# Fitting a minibinder to a tropinone reductase-like protein

This site poses two chemical problems at once. An exposed strand offers backbone groups that need hydrogen-bond partners, while the neighboring helices present largely nonpolar surfaces. The target is a tropinone reductase-like protein from Pentapetalae, and the binder has 80 residues.

Target sequence: MIICFYNNINFCIPGALNQLGRNLACEWASDNIRVNSVCPWFITTPATKDFLCGEVKEKVESVTPMGRVGEANEVSSLVAFLCLPAASYITGQTICVDGGFTINGFSFP

Starting binder: SLLDLLREQYEVELELVDDPNYQMVRIRLRDKETGEEWYVYLVAPKGSEIESLFSLSDGVPVPASDDGAVVVILTDKPPQ

The predicted pose of the binder on its target:
């Protein structure tokens, strides 16, 4: 089923890697290391454009509060920002770039 | 692309890192104004499409994935 493909970075839900990132952010903060997780939902890329079309795209958009899939630069811009000095107080965060799909997924303890 | 955005402030060098459990990319950044060096590690499950998502130049084999987060690790420590 195409669902297995959706569990990739284009169907990102927090998991063991997100938990590891939060733990490492705490452990490594004293070493001037910041660790953050970025969780994209469905994003149009050269790898996804052939499958993220037609009925698949319509279904994704119907369950996405913003009503559209994301663009690669909407994820890349966040990652680039996290690398800037302006983001120096941001560590241990999990940030979904998902058009609102996971409204409660990461904000609940 | 991610590399283009970073190149606005940094000199950028990219390396795919061979890891049995994760897809890893190391990005070496040198601040154009201060000369300060940083290392960014993008870490994702095997089978992630981070090269396509971030417009990286080299393809990577697509192994199975067990989650989907991309972990961004920023450090001024050089790799060991």
């Amino acid at each position: 089923m195409i669902i297995c493909f959706y569990n990739n970075i284009n169907f990102c839900i927090p998991g063991a890697l997100n938990q590891l990132g939060r733990n490492l952010a705490c452990e490594w903060a004293s070493d001037n290391i910041r660790v953050n997780s970025v969780c994209p939902w469905f994003i149009t890329t050269p790898a996804t454009k052939d499958f993220l079309c037609g009925e698949v795209k319509e279904k994704v958009e119907s369950v996405t509060p913003m009503g559209r899939v994301g663009e690669a630069n909407e994820v890349s811009s966040l990652v680039a920002f996290l690398c800037l000095p302006a983001a120096s107080y941001i560590t241990g965060q999990t940030i979904c770039v998902d058009g609102g799909f996971t409204i409660n997924g990461f904000s609940f303890p | 692309s991610l590399l283009d955005l970073l190149r606005e402030q940094y000199e950028v060098e990219l390396e795919l890192v061979d890891d049995p459990n994760y897809q890893m990319v190391r990005i070496r950044l040198r601040d154009k104004e201060t000369g300060e060096e940083w290392y960014v590690y993008l870490v994702a499950p095997k089978g992630s499409e981070i090269e396509s998502l971030f417009s990286l130049s080299d393809g990577v084999p697509v192994p199975a994935s067990d989650d989907g987060a991309v972990v961004v690790i920023l450090t001024d420590k050089p790799p060991q």

Residues belong to the binder unless marked as the target's. All structures here are computed, so every effect on binding is a prediction rather than a measurement.

## 1. Leu2Glu

Leu2, in the first helix, rests against the target's Val79 and Ala80. Does Leu2Glu make a stronger binder than the starting design, or a weaker one?

A weaker one, by prediction, with no reliable pose. A carboxylate probably suits this nonpolar patch poorly.

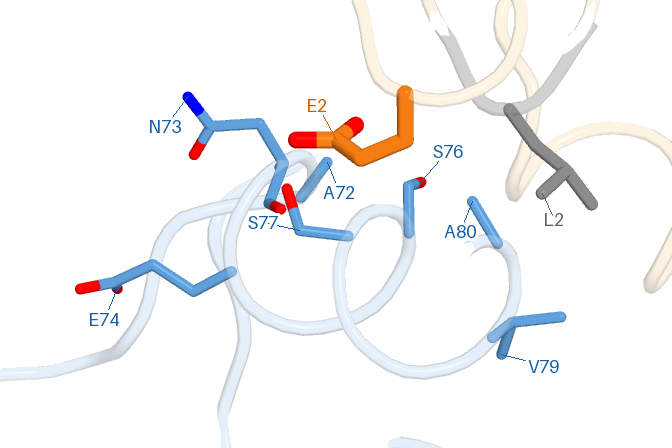
Leu2Glu laid onto the earlier pose near target Val79 and Ala80, with the old side chain gray, the new one orange and target residues blue. In every panel, a dashed line is a polar contact in that particular model; some don't hold up in repeat predictions, and the text doesn't count them.

## 2. Leu42Ile + Lys77Arg

Leu42, in the third strand, grazes the target's Val79, and loop residue Lys77 touches the target's Asp31. Is this variant worth synthesizing for tighter binding?

No, it is predicted to bind worse. Its placement is uncertain, so contacts cannot explain why these conservative edits cost anything.

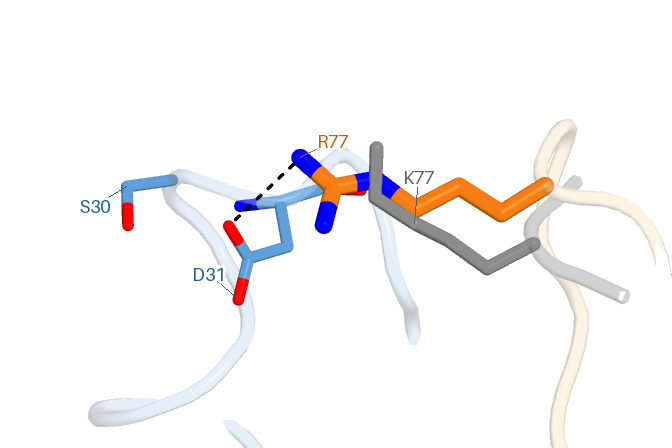
Lys77Arg beside target Ser30 and Asp31.

## 3. Val62Ala + Asp66Pro

Neither loop residue has a steady target contact. Is binding better after these edits, or not?

Better, the prediction says. Ala62 brushes the target's Ala47 and Thr48, while Pro66 lies against the target's Trp41 and Phe42. Proline pairs well with aromatic rings and may stiffen the loop, though neither edit is tested alone. Both carry forward.

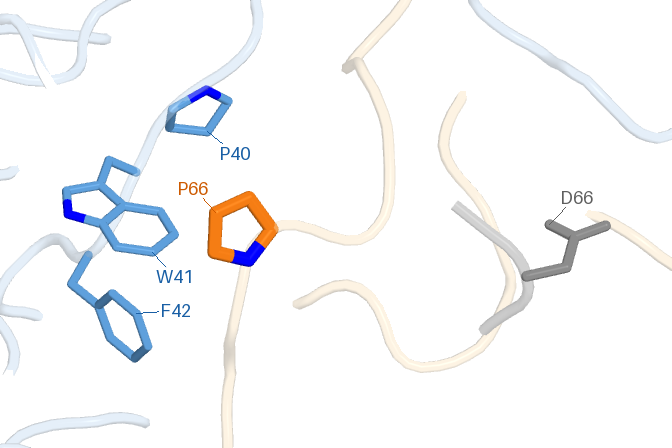
Asp66Pro near target Pro40, Trp41 and Phe42, with the old binder laid onto the new pose.

## 4. Val40Ile + Glu49Gln

Val40, in the third strand, meets the target's Cys83, and loop residue Glu49 skims the target's Ala47. Is this variant stronger or weaker than the best design so far?

Much weaker, as modeled, and without a dependable pose. Isoleucine's extra carbon may crowd the interface, but the edits cannot be separated.

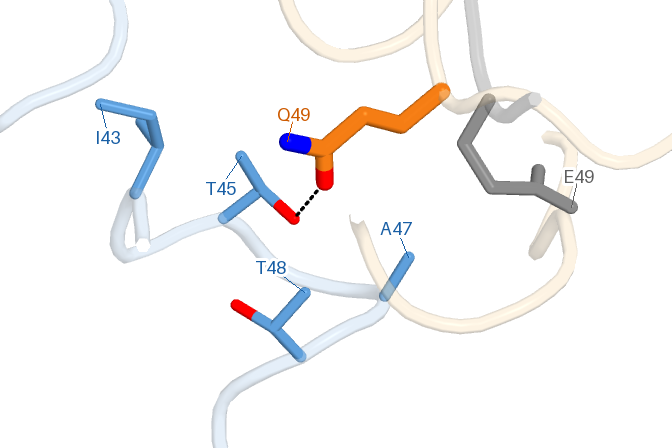
Glu49Gln near target Thr45, Ala47 and Thr48.

## 5. Glu49Ser + Val71Leu

Glu49 lightly touches the target's Ala47, and Val71, in the fourth strand, contacts the target's Leu17. Would this variant be worth making?

Yes, tighter binding is expected. Ser49 still only grazes that alanine, while Leu71 reaches the target's Leu17, Gly21 and Ser37. Lys77 gains a hydrogen bond to the target's Asp31 backbone. Leucine plausibly fills space beside the glycine, although the credit belongs to the pair. Both edits stay.

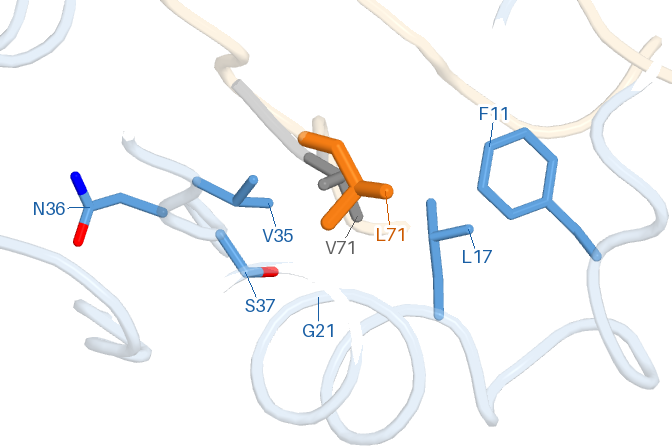
Val71Leu among target Leu17, Gly21 and Ser37.

## 6. Gly68Gln

Loop residue Gly68 has only glancing contact with the target's Cys39 and Pro40. Does glutamine improve binding, or not?

Predicted binding is about unchanged. Gln68 also brushes the target's Pro14 and Val38, apparently too lightly to matter. Glycine stays.

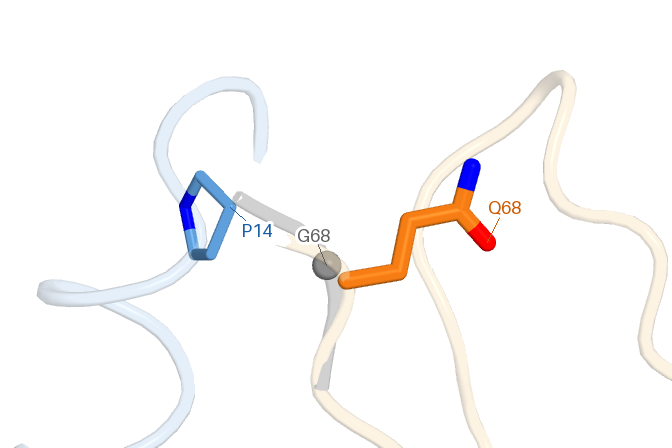
Gly68Gln beside target Pro14.

## 7. Leu6Ile + Ile73Leu

Leu6, in the first helix, covers the target's Ala80 and Cys83, while Ile73, in the fourth strand, meets the target's Val35. Do these swaps strengthen or weaken binding?

They weaken it greatly in the prediction, leaving no trustworthy pose. Leucine generally favors helices and isoleucine strands, so either swap could be responsible.

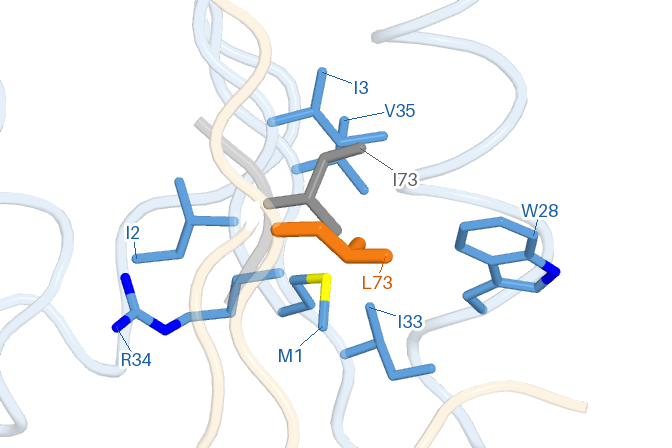
Ile73Leu near target Trp28, Ile33 and Val35.

## 8. Ala69Pro

Ala69, just before the fourth strand, touches the target's Leu17. Is the proline variant worth synthesizing?

Yes, it likely is, as computed binding improves. Pro69 nestles against the target's Pro14, Leu17 and Asn18, and Leu53 gains contact with the target's Thr45. The ring probably adds buried surface while steadying the entry to the strand. This edit is kept.

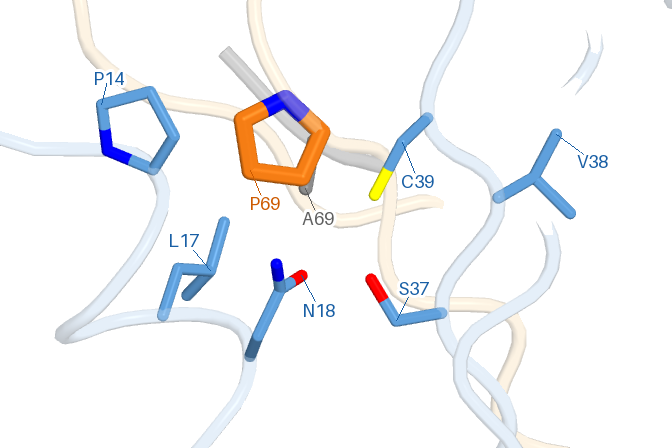
Ala69Pro against target Pro14, Leu17 and Asn18.

## 9. Leu74Asn

Leu74, in the fourth strand, forms a backbone hydrogen bond with the target's Arg34. Is binding better with asparagine, or not?

It is predicted to be far worse. Asn74 keeps that bond and adds others to the backbone of the target's Leu82 and Cys83, and Trp38 also bonds to that cysteine. However, Leu5, Leu6 and Gln9 lose their contacts with the target's Ser76, Cys83 and Leu84, respectively. The new polar bonds seem not to repay the loosening of the first helix.

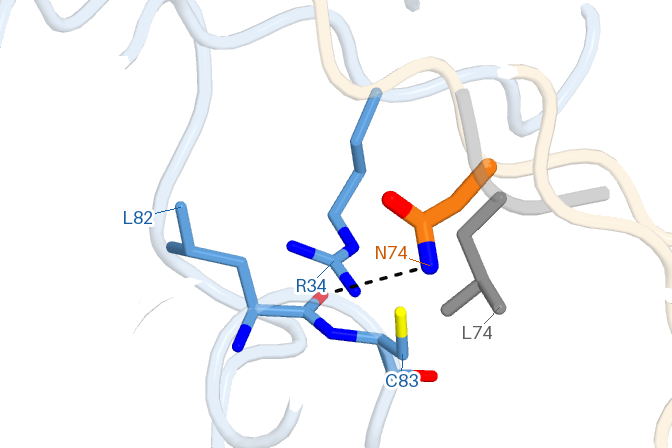
Leu74Asn near target Arg34, Leu82 and Cys83.

## 10. Gly68Gln + Leu74Asn

Gly68 skims the target's Val38 and Pro40, while Leu74 pairs with the target's Arg34. Is the combined variant stronger or weaker?

Far weaker, by prediction. The pose shifts, Gln68 meets the target's Tyr6, and Asn74 makes its extra bonds again. Leu6 and Gln9 lose contacts, and Tyr10 loses its bond to the target's Cys83. Asparagine is the likelier cause, given its effect alone.

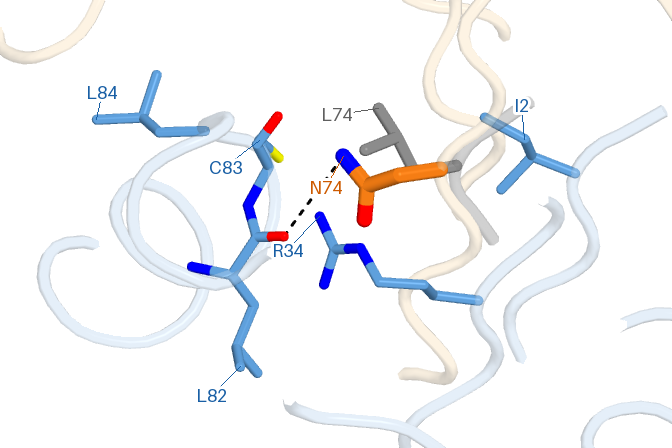
Leu74Asn with target Arg34, Leu82, Cys83 and Leu84.

## 11. Pro61Asp + Leu74Asn

Loop residue Pro61 rests on the target's Ala47, and Leu74 bonds to the target's Arg34 backbone. Is this pair worth making?

No, it is expected to bind much worse. Asp61 finds no steady partner, Asn74 loses the backbone pairing, and the first helix again sheds contacts. Both edits may contribute.

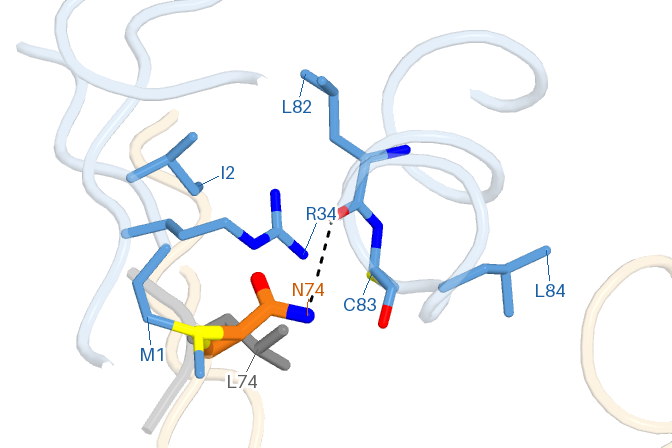
Leu74Asn beside target Arg34 and Cys83.

## 12. Leu74Asn + Thr75Ser

Leu74 pairs with the target's Arg34, and neighboring Thr75 touches the target's Ile33. Does binding improve, or not?

No, predicted binding falls sharply. Both contacts survive, but the pose moves and Leu5, Leu6 and Gln9 lose contacts. This resembles the effect of Leu74Asn alone.

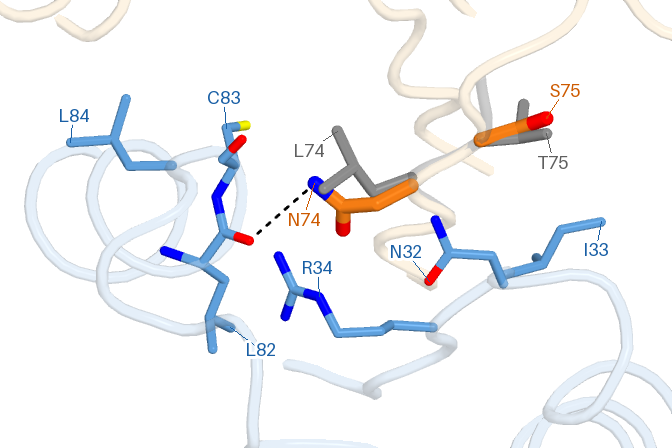
Leu74Asn + Thr75Ser near target Ile33, Arg34 and Cys83.

## 13. Val70Leu

Val70, in the fourth strand, hydrogen-bonds through its backbone to the target's Val38. Does leucine make a stronger binder, or a weaker one?

A weaker one, as modeled. Leu70 keeps the bond and adds packing against that valine, and Ala62 settles on the target's Ala47, but Leu5 leaves the target's Ser76. Valine's smaller, strand-favoring shape may fit better.

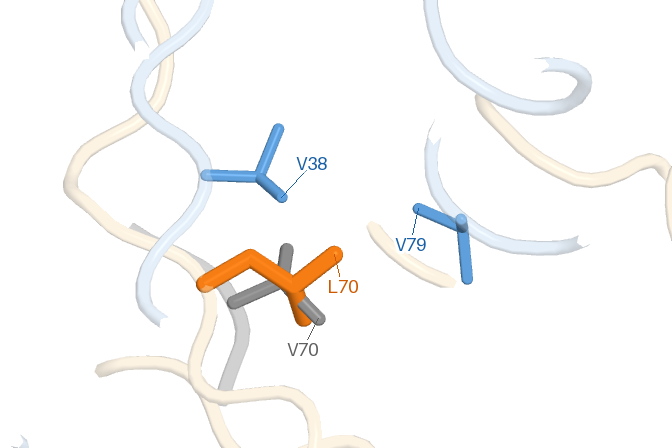
Val70Leu near target Val38 and Val79.

## 14. Pro61Asp + Val70Leu

Pro61 touches the target's Ala47, and Val70 pairs with the target's Val38. Should this variant be synthesized?

No, the predicted loss is large. Leu70 keeps its pairing, but Asp61 has no steady contact. Leu71 trades the target's Gly21 for the target's Val35, while Leu5 and Gln9 lose contacts. The drop exceeds that of Val70Leu alone, suggesting that aspartate adds a cost.

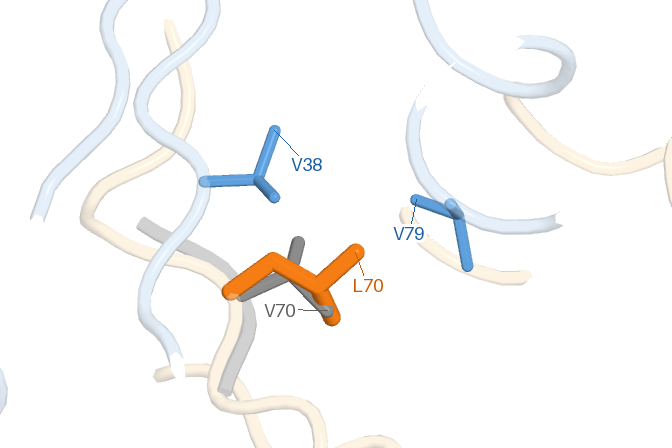
Val70Leu beside target Val38 and Val79.

## 15. Val70Leu + Leu74Asn

Val70 and Leu74 pair with the target's Val38 and Arg34, respectively. Is binding better with both edited, or not?

It is far worse in the prediction. Both backbone bonds persist and Leu70 reaches the target's Val79, but the binder shifts and its first helix loses contacts. Intact strand pairing appears insufficient.

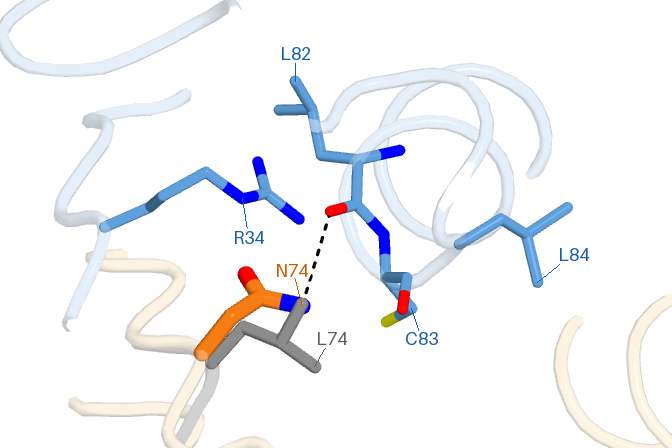
Leu74Asn near target Arg34, Leu82 and Cys83.

## 16. Pro61Asp + Thr75Ser

Pro61 lies against the target's Ala47, and Thr75 against the target's Ile33. Is this variant stronger or weaker?

Weaker, by prediction. Ser75 holds its contact and Asp76 gains packing against the target's Asn32, but Asp61 has no steady partner. Losing proline's contact may be the cause, though serine's share is unknown.

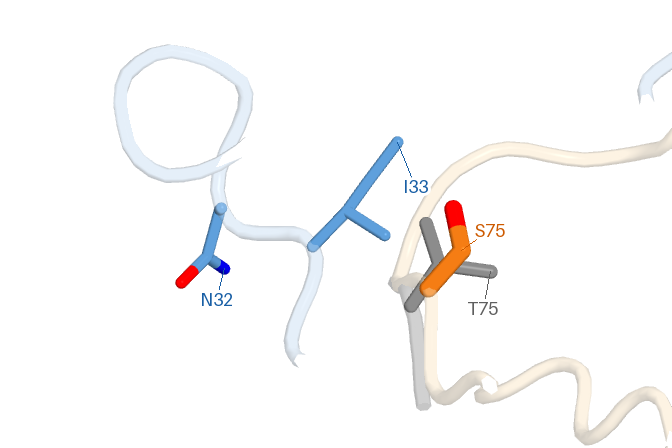
Thr75Ser beside target Asn32 and Ile33.

## 17. Pro61Asp

Here the only edit is at Pro61, which sits on the target's Ala47. Is it worth making for tighter binding?

No, it is predicted to bind worse. Asp61 merely grazes the alanine. A charged side chain probably covers that methyl group less well than proline's ring does, and it may loosen the loop.

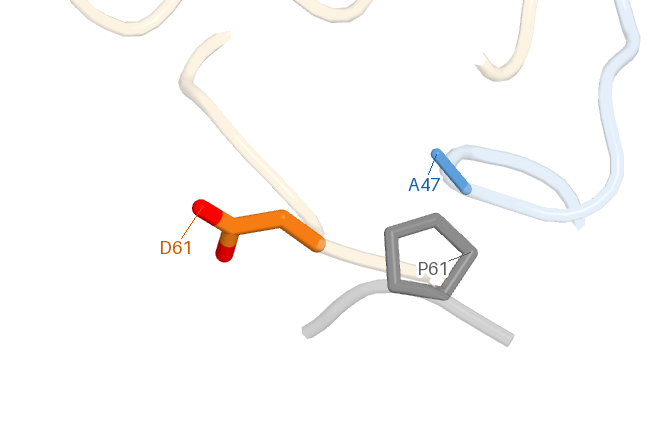
Pro61Asp beside target Ala47.

## 18. Leu29Phe

Leu29, in the second strand, just reaches the target's Cys83. Does phenylalanine improve binding, or not?

No, computed binding is much worse. Phe29 presses on that cysteine and Trp38 gains contacts, but the pose shifts. Leu2 leaves the target's Val79, and Leu5 leaves the target's Ser76 and Ser77. The bulky ring may wedge the first helix out of place.

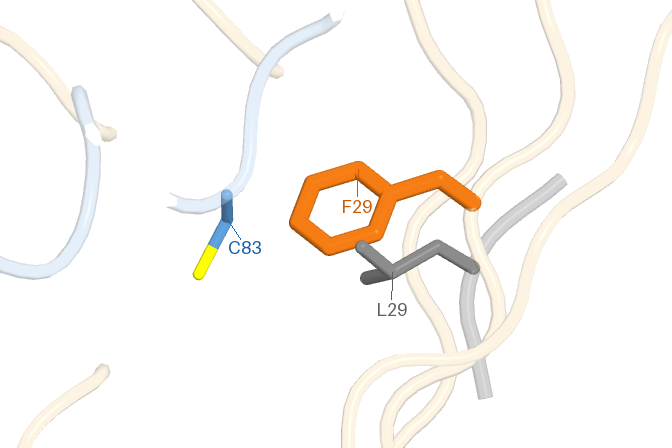
Leu29Phe beside target Cys83.

## What this target wants from a binder

The best design overall is variant 8, carrying Glu49Ser + Val62Ala + Asp66Pro + Ala69Pro + Val71Leu. It is predicted to bind far better than the starting design, with a confidently modeled interface.

Final binder: SLLDLLREQYEVELELVDDPNYQMVRIRLRDKETGEEWYVYLVAPKGSSIESLFSLSDGVPAPASPDGPVLVILTDKPPQ

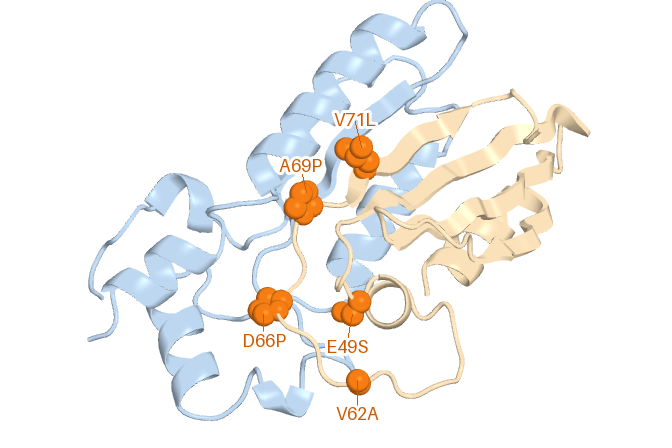
The whole final complex, with the target pale blue, the binder pale orange and the changed side chains as orange spheres.

The predictions favor a strand whose Val70, Val72 and Leu74 pair through their backbones with the target's Val38, Asn36 and Arg34. Beside it, nonpolar side chains cover the target's helix from Ser76 to Cys83: Leu2, Leu5, Leu6, Val40 and Phe54. Leu53 and Ile73 add packing, while Tyr10, Ser52, Asp76 and Lys77 supply hydrogen bonds.

They also favor compact nonpolar rings in the loops, with Pro61 on the target's Ala47 and Pro69 by the target's Leu17. Pro66 on the target's Phe42 and Leu71 by the target's Gly21 fit this nonpolar theme, although each arrives with a second edit.

They disfavor acidic side chains at binder positions 2 and 61, extra bulk at 29 and 70, and asparagine at 74. Even conservative swaps deserve caution, and new contacts are a poor trade in these models when the first helix loses its seat.